Mutations in a minibinder designed against HxlR

The target was the bacterial HTH-type transcriptional activator HxlR.

Target sequence: MNSNCNILEFKNKEYACTFEITIDLIGGKWKPLIIWHLGTKGTQRFNELKKLIPKITQKMLTQQLRELESDDLVNRKVYPQVPPKVEYSLTDLGKSLMPILSMMCKWGEDYYELITL

Starting binder sequence: QLFAYLKALGYSEKFQELLARLIQPGLSKAEKRELFREMAKEAAHQAGHGHGDDDDEDDVKDYGGEIMWMLLFMPELTPAQKQAVDEAYDEFAQ

Here is the predicted structure of the unmutated complex.
Amino acid sequence: MNSNCNILEFKNKEYACTFEITIDLIGGKWKPLIIWHLGTKGTQRFNELKKLIPKITQKMLTQQLRELESDDLVNRKVYPQVPPKVEYSLTDLGKSLMPILSMMCKWGEDYYELITL
Amino acid sequence: QLFAYLKALGYSEKFQELLARLIQPGLSKAEKRELFREMAKEAAHQAGHGHGDDDDEDDVKDYGGEIMWMLLFMPELTPAQKQAVDEAYDEFAQ
């Protein structure tokens, strides 16, 4: 319902509408890609994600994953063995974004075909 | 052994000595970067060295994030020491 486009409070922030919450959680260049790869390929190590998104820096990937974990979209499993291993996977909440990301992917596909005629 | 947690997991004494230095106050940004790099190199060297003793810089950087997170889970480090690890990783990852 659009009748609640008043100021909303969520996690100590004010929002004009809930769409802005979604943008804050998964907006930007990297978070949708990280979620997409985890959703389509399953559990991934840090280095595997870096290779799937080669333009991201290690520092940026680390920060993006910290934020995704803090927002309960990604699980982190640390194996402190030698050498260390860290695995990432989507939470159930993170998985719930996959239909949305799939629609974004389909839209991008259609746009690409339209433009590259 | 300098860190019982790391010893129990099988980390070398050299790795532990590098960490002990890394968590000390007063290090420059360059010192933090180099110490973290040496820790990553030692972990890679210890892990599987059927490819000789020469890890390239890309292989060493590939372990950096996993080392950082493993260290942040160590029960033996204080929050300030974990911040030092985090800062060193930031310098290394640049």

All structures and effects described here are predictions from a model, and none has been checked by experiment.

The first design carried A43S/Y89V. The binder's Ala43 grazed target Val82 and Pro83, while Tyr89 lay against target Thr62 and hydrogen-bonded to it. The result was a poorer predicted binder than the start, with no reliable placement on the target. Valine lacks tyrosine's reach and hydroxyl, which may have mattered, although the serine could also have contributed.

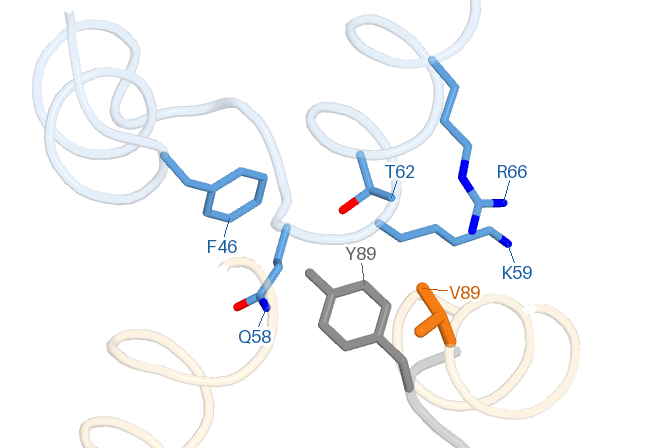
Y89V near target Phe46, Gln58, Lys59, Thr62 and Arg66, with the old side chain gray, the new one orange and target residues blue. Here and below, any dashes link polar atoms that lie close in one sampled model; some don't hold up in repeat predictions, and the text doesn't count them.

Y11V/M68Y changed a binder loop and helix 4. Tyr11 rested on target Gln81 and Val82 and hydrogen-bonded to the Gln81 backbone; Met68 lightly contacted target Thr62 and Arg66. The calculation disfavored the pair and left the complex uncertain. Valine may have been too short to cover the target loop, or tyrosine too bulky at position 68.

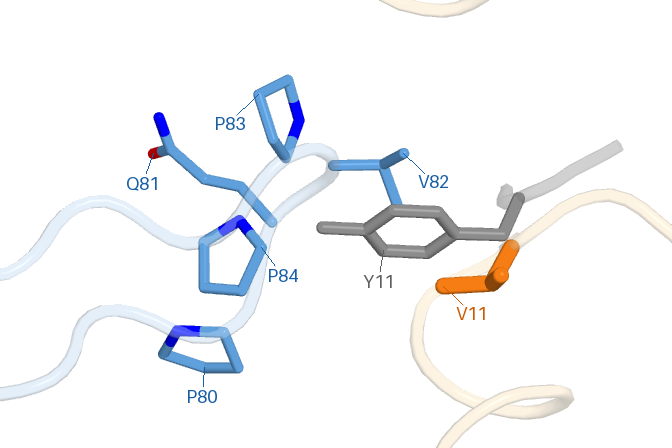
Y11V beside the target loop from Pro80 to Pro84.

Y11L/E66W replaced the same tyrosine together with the binder's Glu66, which formed a salt bridge with target Arg45, lay along Pro84, Lys85 and Val86, and hydrogen-bonded to the Val86 backbone. These mutations were expected to hurt, and no dependable binding mode emerged. Tryptophan cannot pair with arginine as a carboxylate does, a plausible cost alongside the loss of the ring at position 11.

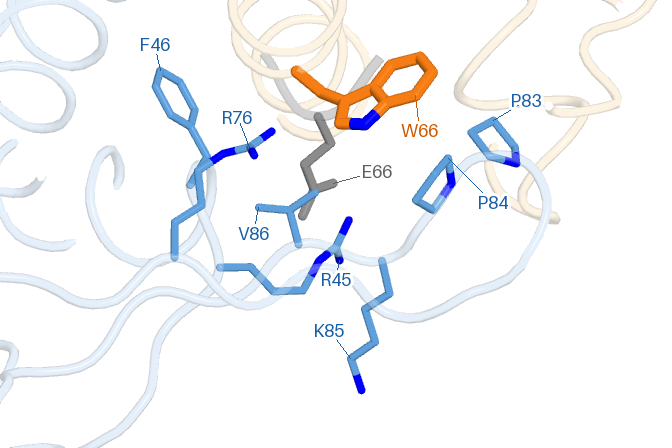
E66W among target Arg45, Phe46, Arg76 and Pro83 to Val86.

In K61H/D90E, the binder's Lys61 had hydrogen-bonded through its backbone to target Gln58, and Asp90 had touched target Lys59. Predicted binding was essentially unchanged, and the starting design was retained. His61 and Glu90 kept both interactions, probably because a backbone bond depends little on the side chain and glutamate preserves aspartate's charge.

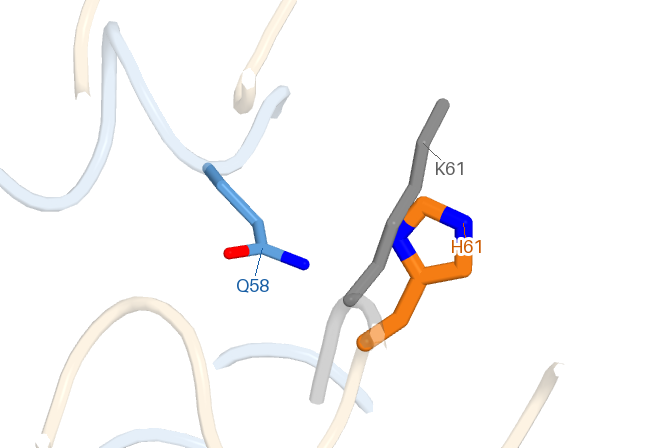
K61H next to target Gln58.

E66L/D86Y altered two acidic binder residues, Glu66 paired with target Arg45 and Asp86 paired with target Arg66. The predicted effect was negative, and the binder could not be placed with confidence. Neither replacement can form a salt bridge, so both arginines presumably lacked their partners.

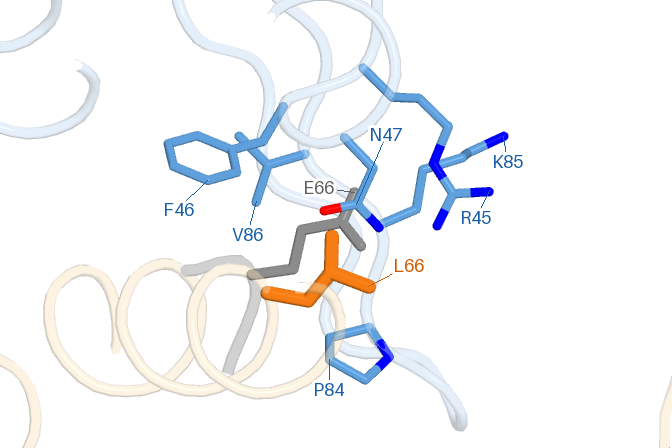
E66L, overlaid on the earlier design's pose, with target Arg45, Phe46, Asn47 and Pro84 to Val86.

L72F/Y89N combined a change at the binder's Leu72, which brushed target Arg66, with another at Tyr89, the partner of target Thr62. This design was disfavored, and its orientation on the target was unresolved. Asparagine can hydrogen-bond but may have been too short to stand in for tyrosine; an effect of the larger Phe72 could not be excluded.

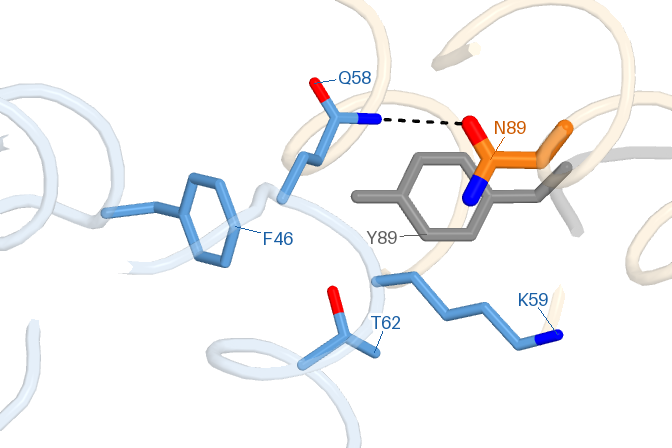
Y89N with target Phe46, Gln58, Lys59 and Thr62.

W69F/Y89I exchanged two binder aromatics: Trp69, lying against target Thr62, Arg66 and Arg76, and again Tyr89 at Thr62. It gave a poorer predicted binder without a trustworthy complex. Both substitutions reduced the surface available for packing. Every design lacking Tyr89 had fared badly, suggesting a need for its ring and hydroxyl, though each carried a second mutation.

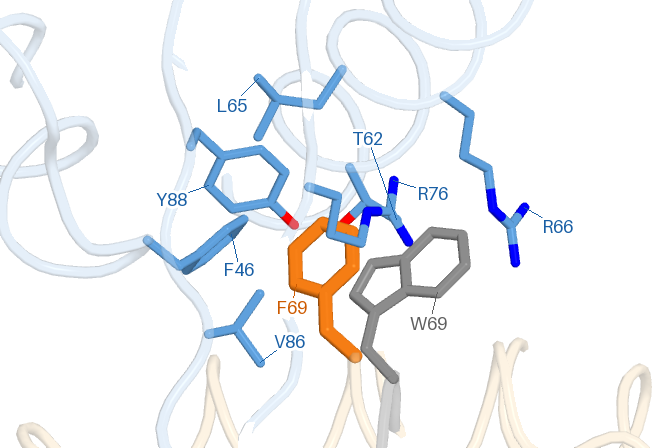
W69F surrounded by target Phe46, Thr62, Leu65, Arg66, Arg76, Val86 and Tyr88.

K61A/F73E revisited the binder's Lys61, with its backbone bond to target Gln58, and changed Phe73, which rested on target Val78. The calculation favored this design, making it the best design so far. Glu73 kept the Val78 contact and added a salt bridge to target Arg76. Ala61 only grazed Gln58, while the binder's Tyr11 gained a hydrogen bond to the target Pro80 backbone. The new charge pair was the likeliest benefit, but it was not tested alone.

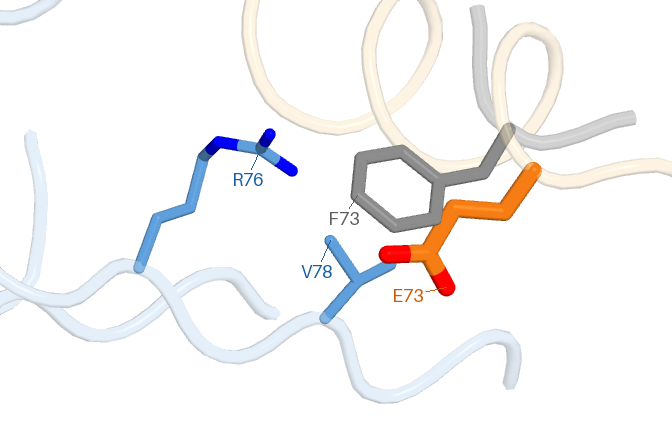
F73E with target Arg76 and Val78.

On this new background, E66W/Q94Y replaced the binder's Glu66, still paired with target Arg45, and its terminal Gln94, in slight contact with target Lys59. The predicted effect was strongly negative, with no reliable binding geometry. Since Gln94 had made so little contact, exchanging the carboxylate for a bulky indole seemed the more probable cause.

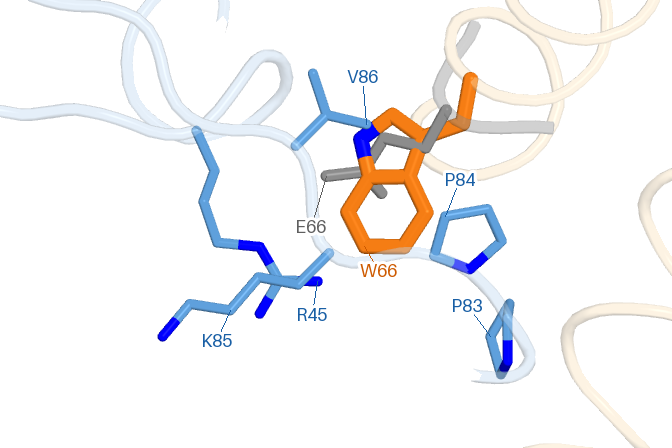
E66W beside target Arg45 and Pro83 to Val86.

Y11R/Q46E changed two binder residues touching target Val82; Tyr11 also contacted target Gln81 and hydrogen-bonded to the backbones of Pro80 and Gln81. The design was a much poorer predicted binder and could not be positioned confidently. Two new charges may have been ill suited to a target loop made largely of proline and valine.

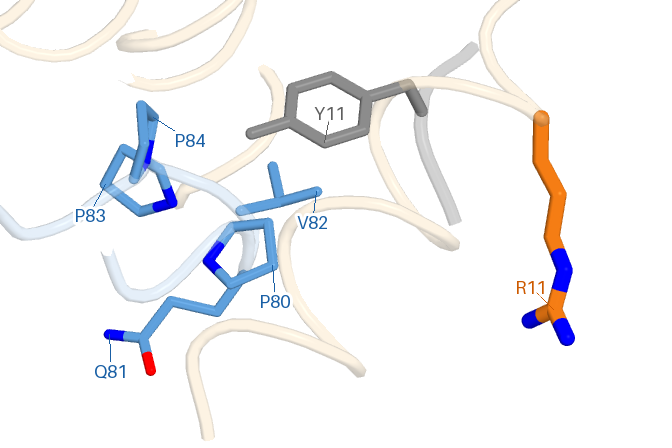
Y11R, overlaid on the earlier design's pose, with target Pro80 to Pro84.

Y11F/M68L again changed the binder's Tyr11 at that loop, along with Met68, which now lay against target Arg66. The pair was expected to help and became the best design so far. Phe11 gave up the hydrogen bonds but kept target Gln81 and Val82 and also reached Pro84. Leu68 only skimmed target Thr62 and Arg66, and the binder's Ala93 gained a backbone bond with target Lys59. Taken with the valine, leucine and arginine variants, this suggested that the ring at position 11 mattered more than its hydroxyl, although Leu68 may have shared the credit.

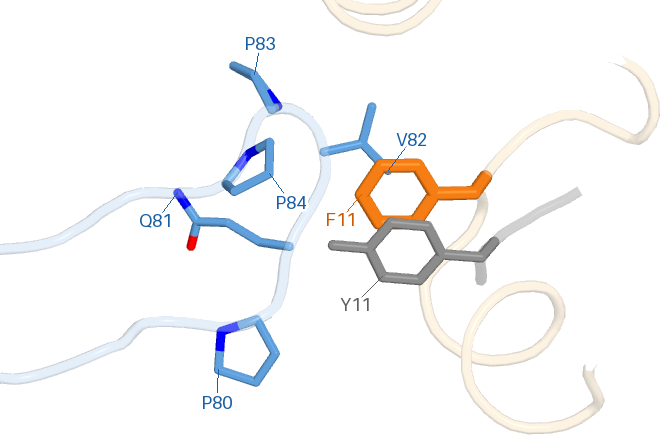
Y11F against target Pro80 to Pro84.

E66A/D86L targeted the binder acids that paired with target Arg45 and Arg66, respectively. The calculation strongly disfavored it. Both salt bridges and the bond to the target Val86 backbone disappeared; Ala66 still touched Pro84 and Lys85, while Leu86 hardly met Arg66. The binder's Ile67 and Met70 also left Pro84, and Tyr89 lost a bond to the target Gln58 backbone. Removing the charge pairs apparently loosened the neighboring packing too.

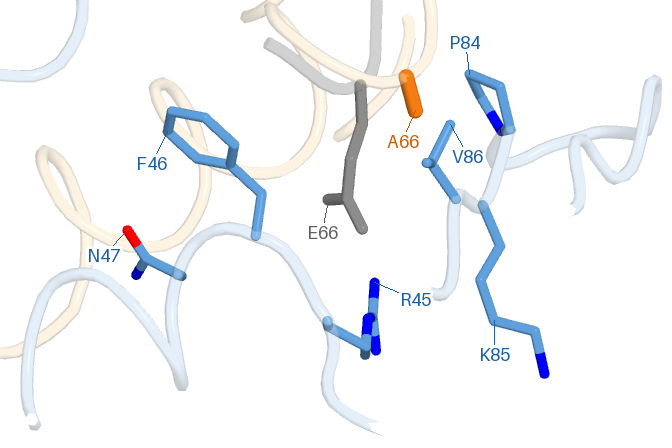
E66A with target Arg45, Phe46, Asn47 and Pro84 to Val86.

G65A/Q94R involved two marginal binder contacts, Gly65 near target Phe46 and Gln58, and Gln94 near target Lys59. This was a better predicted binder and replaced the best design so far. Ala65 settled against Phe46, and Arg94 formed backbone-to-backbone bonds with Gln58 and Lys59. In exchange, the binder lost Tyr89's bond to the Gln58 backbone, Asp90's contact with Lys59 and Ala93's bond to Lys59. The added methyl probably filled a small gap and steadied helix 4, but the rearranged terminus could also have helped.

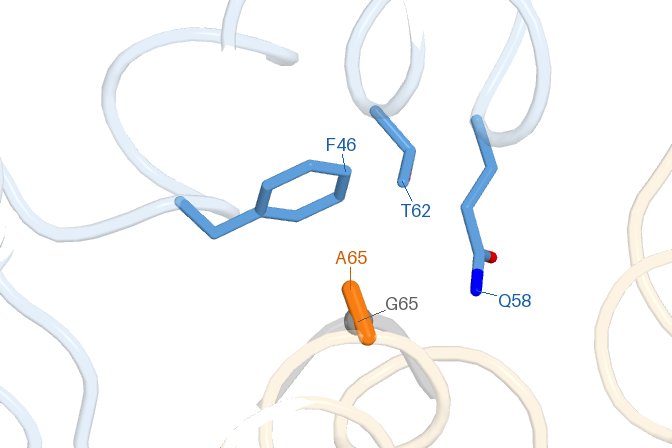
G65A near target Phe46, Gln58 and Thr62.

D58L/A65V changed the binder's Asp58, which had no consistent target contact, and Ala65, now against target Phe46. It was expected to hurt considerably. Leu58 likewise made no lasting contact, and Val65 still touched Phe46. The binder's Trp69 gained a hydrogen bond to target Tyr88, but Glu66 lost its bond to the target Val86 backbone and Arg94 lost its backbone bonds. Branched valine may have crowded the site and shifted the helix; the contacts did not reveal any role for Leu58.

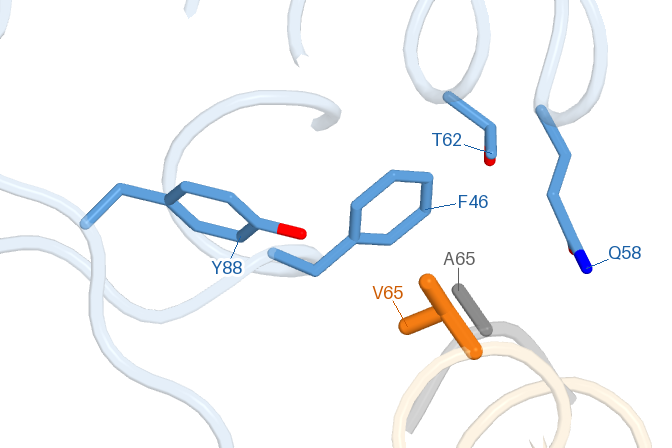
A65V with target Phe46, Gln58, Thr62 and Tyr88.

E66A/A80E paired a change at the binder's Glu66, the partner of target Arg45, with one at Ala80, which had no regular target contact. The predicted effect was negative. Glu80 made no steady contact either, and Ala66 touched target Pro84 to Val86 without glutamate's polar bonds. The binder's Asp62 took over the Arg45 salt bridge and altered its hydrogen bonding to target Asn47. Binder Ile67 and Met70 again left Pro84, and Arg94 approached the like-charged target Lys59. Asp62 was apparently an incomplete substitute for Glu66.

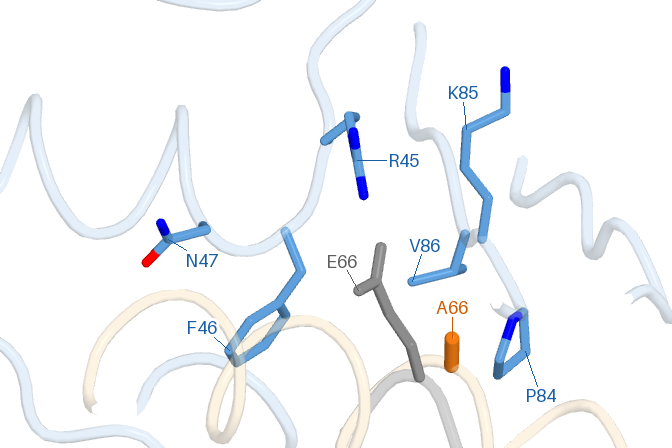
E66A near target Arg45, Phe46, Asn47 and Pro84 to Val86.

A65V/E66A changed the adjacent binder residues that met target Phe46 and Arg45. It too was a poorer predicted binder. Val65 kept the Phe46 contact, Ala66 lay along target Pro84 to Val86, and the binder's Asp62 again paired with Arg45 and rearranged at Asn47. Binder Ile67 and Met70 lost Pro84, as in every Ala66 design, suggesting that Glu66 helped hold helix 4 against this loop.

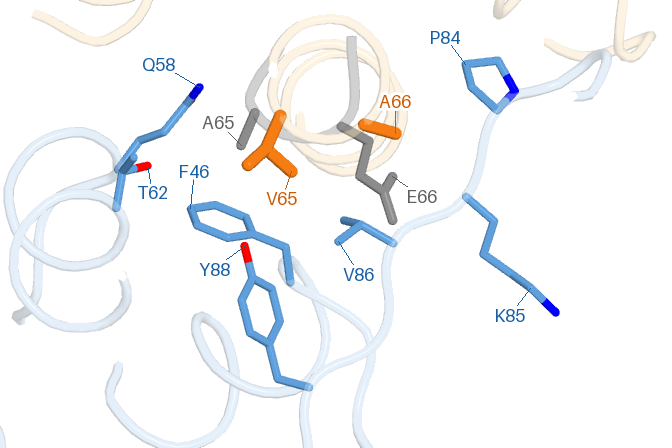
E66A and A65V with target Phe46, Gln58, Thr62, Pro84 to Val86 and Tyr88.

Q46R/W69Y replaced the binder's Gln46, against target Val82, and Trp69, against target Arg66 and Arg76. The calculation disfavored the combination. Arg46 retained Val82, while Tyr69 touched target Thr62 and Arg76 and hydrogen-bonded to Arg66. The binder's Arg94 lost its backbone bonds to target Gln58 and Lys59. Tryptophan's broader ring may suit the arginines better, as the phenylalanine variant had also hinted, though neither was tested alone.

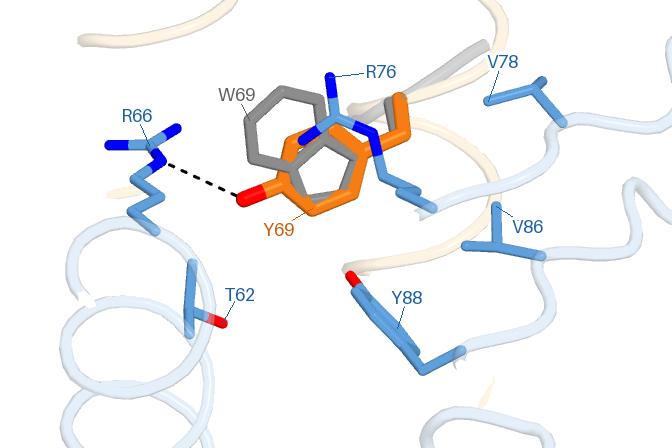
W69Y among target Thr62, Arg66, Arg76, Val78, Val86 and Tyr88.

The best design overall carried Y11F/K61A/G65A/M68L/F73E/Q94R. It was a far better predicted binder than the start, and its interface was modelled with confidence.

Final binder sequence: QLFAYLKALGFSEKFQELLARLIQPGLSKAEKRELFREMAKEAAHQAGHGHGDDDDEDDVADYGAEILWMLLEMPELTPAQKQAVDEAYDEFAR

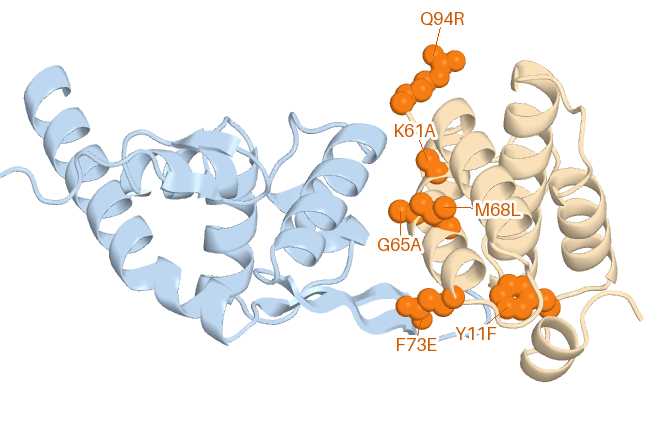
The final complex, with the target pale blue, the binder pale orange and side chains that differ from the start as orange spheres.

Overall, the predictions favored an acidic partner for each of three target arginines: binder Glu66 for Arg45, Glu73 for Arg76 and Asp86 for Arg66. They also favored largely nonpolar cover for the target's Pro80 to Pro84 loop, supplied by binder Phe11 with Leu9, Ala47, Tyr63, Ile67 and Met70. The preferred binder kept Trp69 against target Arg66 and Arg76, Tyr89 hydrogen-bonded to target Gln58 and Thr62, Asp62 at target Asn47, and a small alanine at position 65 against target Phe46. Binder positions 61 and 90 appeared more tolerant.

The calculations argued most consistently against replacing binder Glu66. They also disfavored losing Asp86 or Tyr89, a nonaromatic residue at 11, a smaller ring at 69 and valine at 65. Because every design changed two positions, these preferences were inferences from paired mutations.